# Substitutions in a minibinder against a response regulator

The target, a response regulator transcription factor from Pseudomonadota: MCDPSLSPCLIGIVDDERAVRRGLSNLLKSAGYRTECFASGEALLESGPREGIAILILDIKLGGLDGFEVQRRLADSGTCMPVIFVSSYGDEAVRKRAMDAGAFAFRSKPIDVDALLDDIETILEARRSAG

The starting design, an 80-residue minibinder: MSSRGWTLEVTKDEDDDTTYVTLYYKDKILLWLVIADDDAALFEREPDGKLVIKGVYDNPDEAIRSALREAIRLMRRLRR

The binder lays its strands across a target helix bearing charged Arg18 and Arg22, polar Asn26, and nonpolar Ala19, Val20, Gly23 and Leu27. Its fifth strand pairs with the backbone of target Ile111 and Val113.

All structures, and the effect of every substitution, are computed rather than measured. Substitutions are made in the binder, each trial beginning from the running best.

## Trial 1: Ala36 to Gly, Ile53 to Thr

Ala36 to Gly with Ile53 to Thr: a far worse predicted binder. Ala36, on strand 3, touches target Arg18, Ala19 and Arg22, while Ile53, on strand 5, meets target Val20 and Ile111. The variant has no reliable placement, possibly because both substitutions remove nonpolar surface.

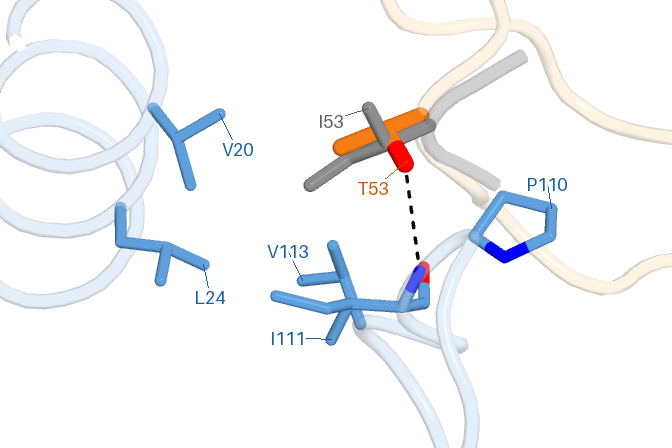
Ile53 to Thr near target Val20, Leu24 and Ile111, with the old side chain gray, the new orange and target residues blue. Throughout, dashed lines are the polar contacts of just the one model drawn; a bond that most other predictions lack is treated as absent in the text.

## Trial 2: Asp16 to Asn, Ile53 to Leu

Following Asp16 to Asn and Ile53 to Leu, the modelled complex is far less stable, and its geometry is uncertain. Loop residue Asp16 has a backbone hydrogen bond with target Arg22, and Asn removes a complementary charge there. Leu stays hydrophobic but branches differently. Neither effect is isolated.

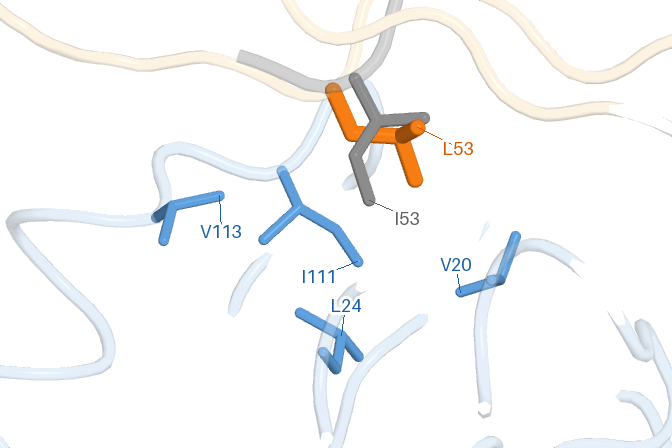
Ile53 to Leu near target Val20, Leu24 and Ile111.

## Trial 3: Val52 to Thr, Ile53 to Val

With Val52 to Thr and Ile53 to Val applied, predicted binding is reduced. Both original residues rest against target Ile111. Added polarity and a shorter side chain may loosen strand 5, though the new contacts are unresolved.

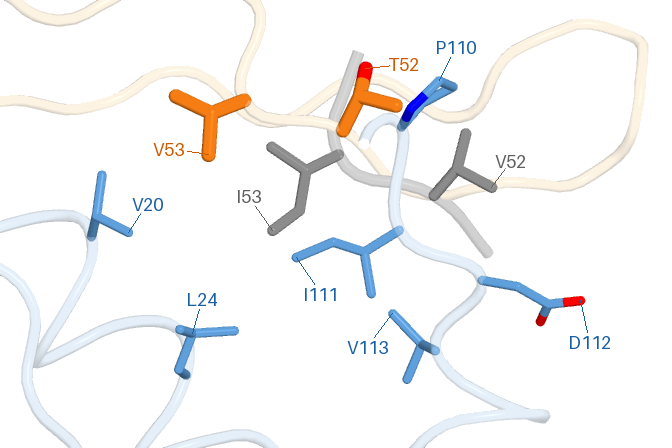
Val52 to Thr and Ile53 to Val near target Val20, Ile111 and Asp112.

## Trial 4: Trp32 to Gln, Asp39 to Arg

Trp32 to Gln with Asp39 to Arg: a better predicted binder. On strand 3, Trp32 covers target Gly23, Asn26 and Leu27. Gln keeps the Leu27 contact and hydrogen bonds to Asn26 and the Gly23 backbone. On strand 4, position 39 trades a salt bridge with target Arg18 for one with target Glu17.

Binder Asp16 shifts its backbone hydrogen bond to target Arg18 and forms a salt bridge with target Arg22, which loses its bond to binder Thr18. Either substitution could drive the gain, and both enter the running best.

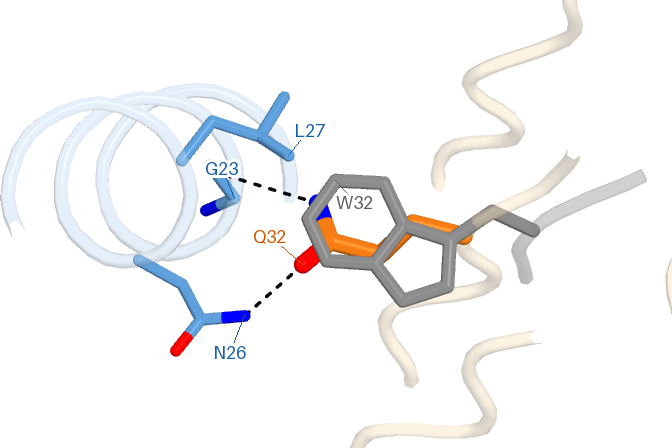
Trp32 to Gln near target Gly23, Asn26 and Leu27.

## Trial 5: Asp16 to Trp, Arg45 to His

Following Asp16 to Trp and Arg45 to His, the predicted complex is far less stable, with no settled arrangement. Asp16 pairs with target Arg22, and Arg45, on strand 4, with target Asp114. Neutral Trp and mostly neutral His probably forfeit these salt bridges.

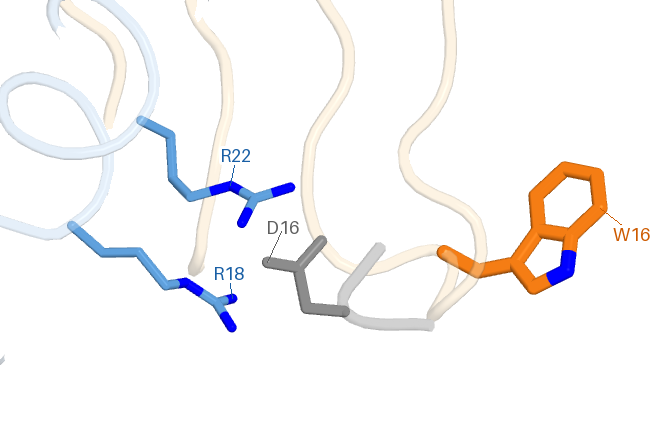
Asp16 to Trp, overlaid on the earlier pose, near target Arg18 and Arg22.

## Trial 6: Arg39 to Ile, Val52 to Thr

With Arg39 to Ile and Val52 to Thr applied, expected binding falls sharply. Ile cannot reproduce the salt bridge to target Glu17, and Thr adds a hydroxyl where Val meets target Ile111 and Asp112. Either may contribute, but the variant docks too uncertainly to tell.

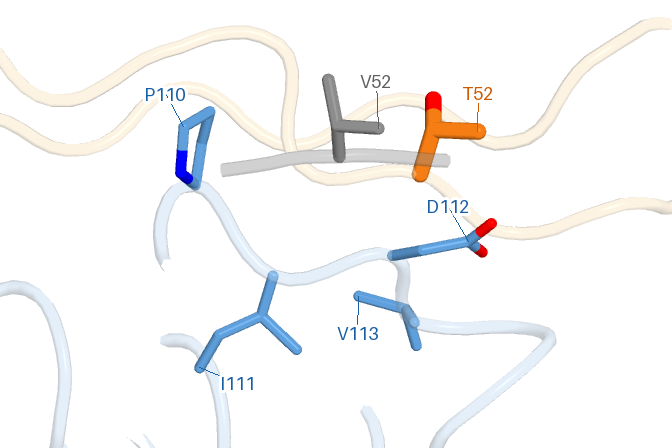
Val52 to Thr near target Pro110, Ile111 and Asp112.

## Trial 7: Arg45 to His, Lys50 to Leu

Arg45 to His with Lys50 to Leu: a much worse predicted binder, lacking a dependable pose. Arg45 pairs with target Asp114, and Lys50, on strand 5, lies against target Asp112. Removing positive charge plausibly weakens attraction to this acidic patch.

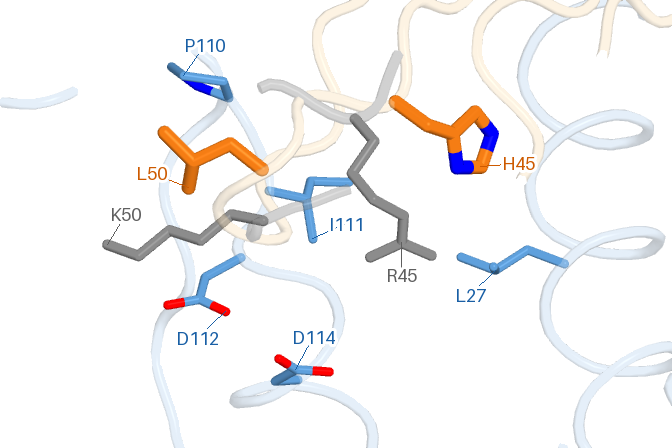
Arg45 to His and Lys50 to Leu near target Asp112 and Asp114.

## Trial 8: Ala36 to Gly, Arg45 to Asn

Following Ala36 to Gly and Arg45 to Asn, the computed complex is much less stable and poorly defined. Gly removes the methyl touching target Arg18 and may loosen the strand. Short, neutral Asn cannot form a salt bridge with target Asp114.

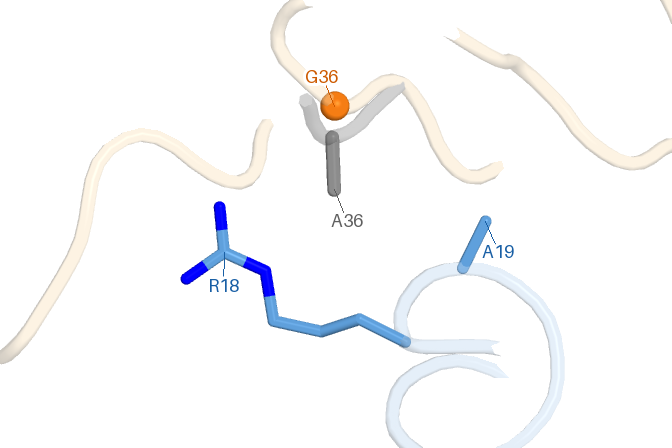
Ala36 to Gly, overlaid on the earlier pose, near target Arg18 and Ala19.

## Trial 9: Ile29 to Glu, Lys50 to Asn

With Ile29 to Glu and Lys50 to Asn applied, predicted binding is greatly reduced. Ile29, on strand 3, only grazes target Leu27, while Lys50 contacts target Asp112. No clear pose emerges, but a more negative binder may suit the target's aspartates poorly.

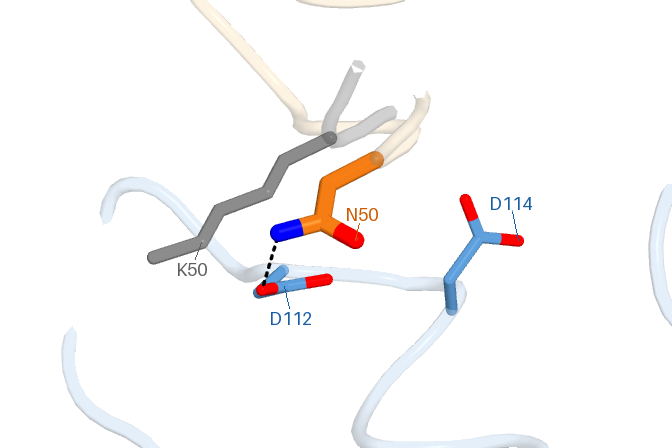
Lys50 to Asn near target Asp112 and Asp114.

## Trial 10: Ala40 to Thr, Arg45 to Val

Ala40 to Thr with Arg45 to Val: a far worse predicted binder, with unresolved contacts. Ala40, on strand 4, merely brushes target Ala19. Losing the Arg45 salt bridge to target Asp114 seems the likelier cause, though Thr may contribute.

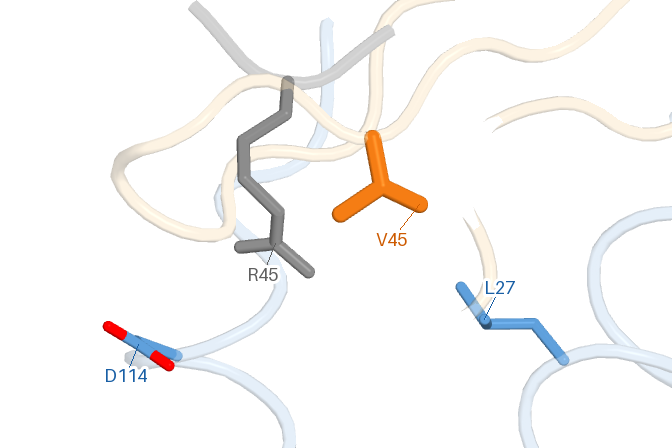
Arg45 to Val near target Leu27 and Asp114.

## Trial 11: Asp13 to Gly, Ala36 to Trp

Following Asp13 to Gly and Ala36 to Trp, the modelled complex is far less stable. Gly removes the strand 1 carboxylate that pairs with target Arg22, and Trp may crowd target Arg18 where Ala fits. The variant cannot be placed reliably.

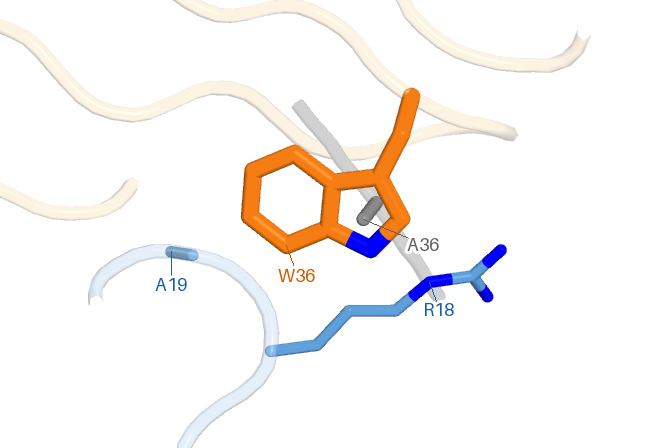
Ala36 to Trp near target Arg18 and Ala19.

## Trial 12: Arg39 to Tyr, Lys50 to His

With Arg39 to Tyr and Lys50 to His applied, computed binding drops steeply and the pose becomes doubtful. Tyr lacks the charge that pairs Arg39 with target Glu17, a plausible cost. His alters the side chain facing target Asp112, with no separable effect here.

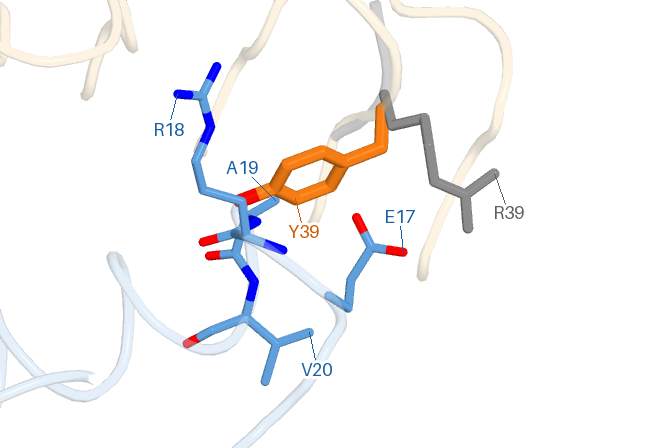
Arg39 to Tyr, overlaid on the earlier pose, near target Glu17 and Arg18.

## Trial 13: Asp16 to Tyr, Leu51 to Met, Ile53 to Trp

Asp16 to Tyr, Leu51 to Met and Ile53 to Trp: a much worse predicted binder, without a settled interface. Leu51 and Ile53 make the backbone bonds to target Val113 and Ile111, and touch target Leu27 and Leu24, respectively. Bulky Trp may disrupt this pairing, while Tyr gives up the salt bridge to target Arg22.

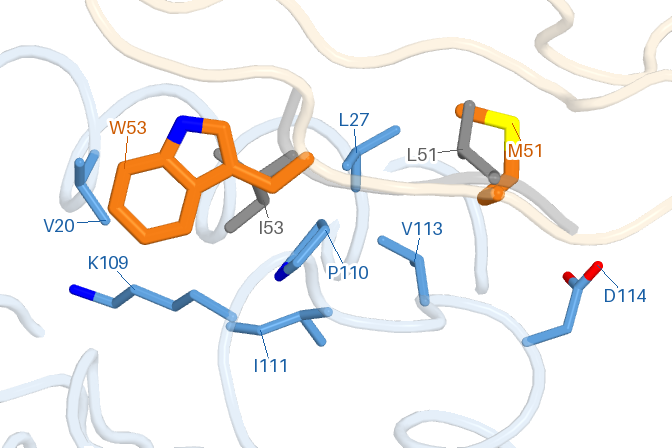
Leu51 to Met and Ile53 to Trp near target Val20, Leu27, Ile111 and Val113.

## Trial 14: Tyr20 to Phe, Lys50 to His

Following Tyr20 to Phe and Lys50 to His, the predicted complex is more stable. On strand 2, Phe keeps the ring against target Arg22 and Asn26 but lacks the hydroxyl that bonds to Arg22, which now bonds to binder Thr18. His retains contact with target Asp112 and adds a hydrogen bond.

Both substitutions join the running best. The tolerance of His50 suggests that Arg39 to Tyr is the main liability in trial 12.

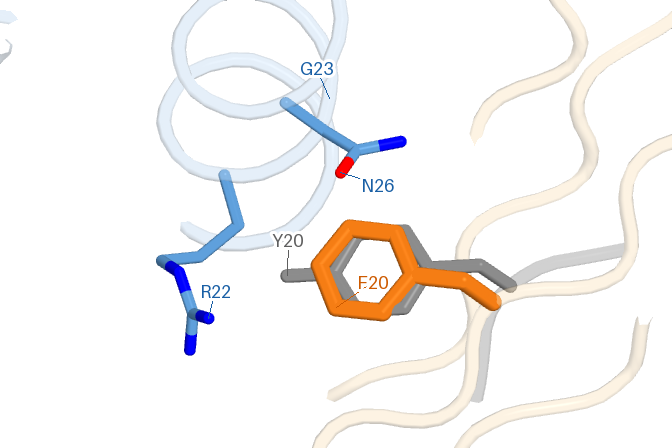
Tyr20 to Phe near target Arg22, Gly23 and Asn26.

## Trial 15: Ala36 to Tyr, Ala41 to Trp

With Ala36 to Tyr and Ala41 to Trp applied, expected binding is greatly reduced. Ala36 meets target Arg18, and Ala41, on strand 4, meets target Ala19 and Val20. Large rings probably hold the sheet away from the helix, although no trustworthy pose confirms this.

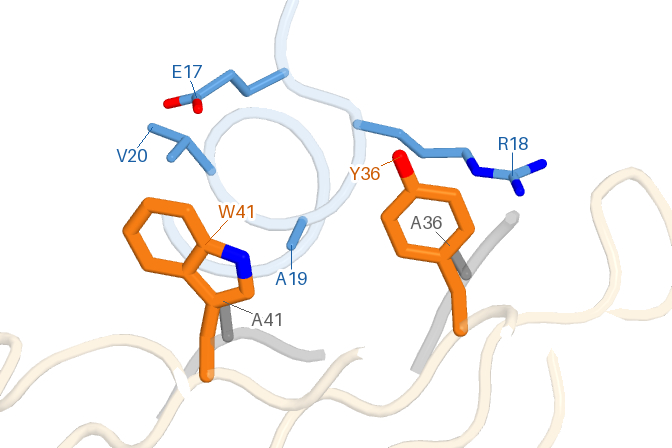
Ala36 to Tyr and Ala41 to Trp near target Arg18, Ala19 and Val20.

## Trial 16: Ala63 to Gly, Arg80 to Gln

Ala63 to Gly with Arg80 to Gln: a better predicted binder, and the new running best. Position 63 lies in the binder's helix and position 80 at its C-terminus. Neither steadily touches the target before or after, so contacts do not explain the gain.

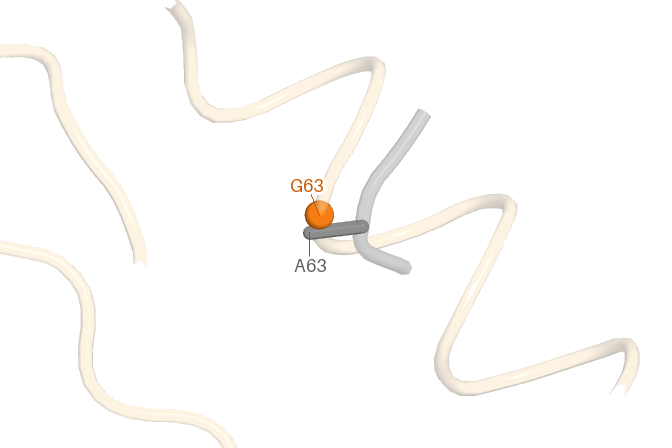
Ala63 to Gly, with no target residue close enough to draw.

## Trial 17: Tyr24 to Ser, Ile53 to Leu, Asn59 to Ser

Following Tyr24 to Ser, Ile53 to Leu and Asn59 to Ser, the modelled complex is more stable, and all three carry forward. Positions 24, on strand 2, and 59, in a loop, make no lasting target contact. Leu53 preserves the contacts with target Val20 and Ile111, including the backbone bond, leaving the gain unexplained. Its acceptance suggests that trial 2 reflects Asp16 to Asn or the earlier sequence background.

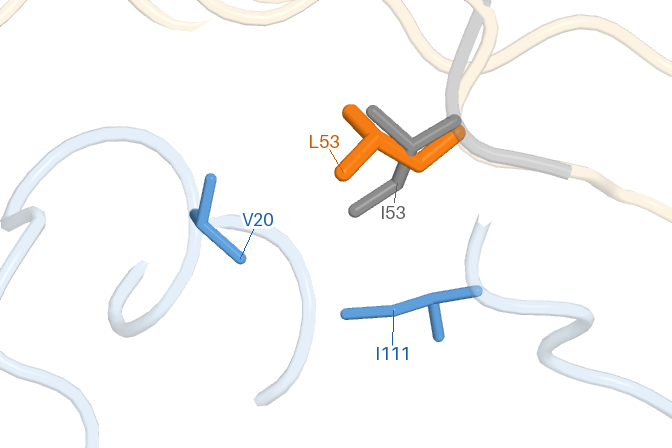
Ile53 to Leu near target Val20 and Ile111.

## Trial 18: Asp16 to Tyr, Ala36 to Gln, Val52 to Met

With Asp16 to Tyr, Ala36 to Gln and Val52 to Met applied, predicted binding is reduced. Tyr touches target Arg22 but loses the salt bridges to it and target Arg18, probably the main cost. Gln keeps target Arg18 but loses target Ala19, while Met, like Val, meets target Pro110 and Asp112. Binder Thr18 also loses its hydrogen bond to target Arg22.

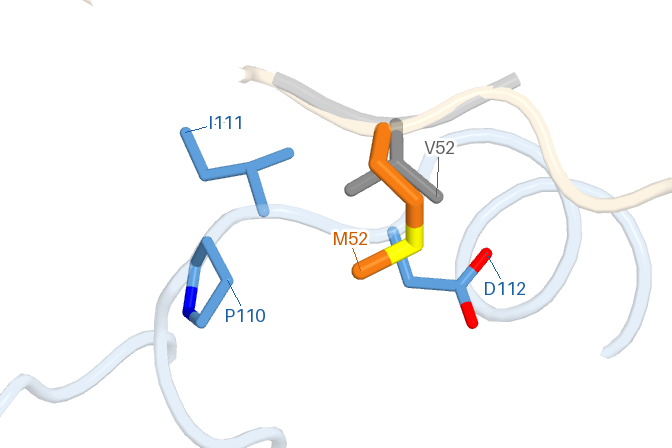
Val52 to Met near target Pro110, Ile111 and Asp112.

## The final design

The overall best, from trial 17: MSSRGWTLEVTKDEDDDTTFVTLSYKDKILLQLVIADDRAALFEREPDGHLVLKGVYDSPDEGIRSALREAIRLMRRLRQ

It carries Tyr20 to Phe, Tyr24 to Ser, Trp32 to Gln, Asp39 to Arg, Lys50 to His, Ile53 to Leu, Asn59 to Ser, Ala63 to Gly and Arg80 to Gln. It is predicted to bind far better than the start, through a confidently modelled interface.

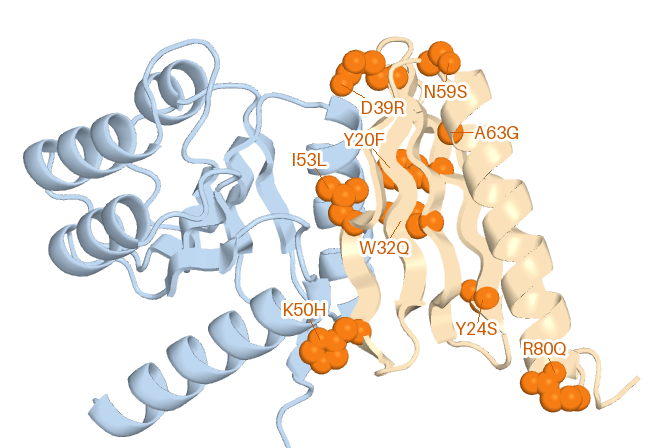
The final complex, with the target pale blue, the binder pale orange and side chains that differ from the start as orange spheres.

## What this target wants

Every trial combines substitutions, so preferences at single positions are inferences. The predictions favor matched charges: binder Asp13, Asp16 and Asp37 facing target Arg18 and Arg22, binder Arg39 facing target Glu17, and binder Arg45 facing target Asp114. They also favor designs with hydrogen-bonding Gln32 by target Gly23 and Asn26, His50 by target Asp112, and Thr18 with aromatic Phe20 by target Arg22.

At the centre, the favored binder keeps small Ala36 and Ala41 against the target helix, with hydrophobic Phe43, Leu51 and Leu53 covering the patch around target Val20, Leu27 and Ile111. Binder positions 51 and 53 also supply the backbone pairing.

The predictions disfavor designs that neutralize the salt-bridging residues, put Gly or large side chains at binder position 36, enlarge position 41, or bring Thr or Trp into strand 5.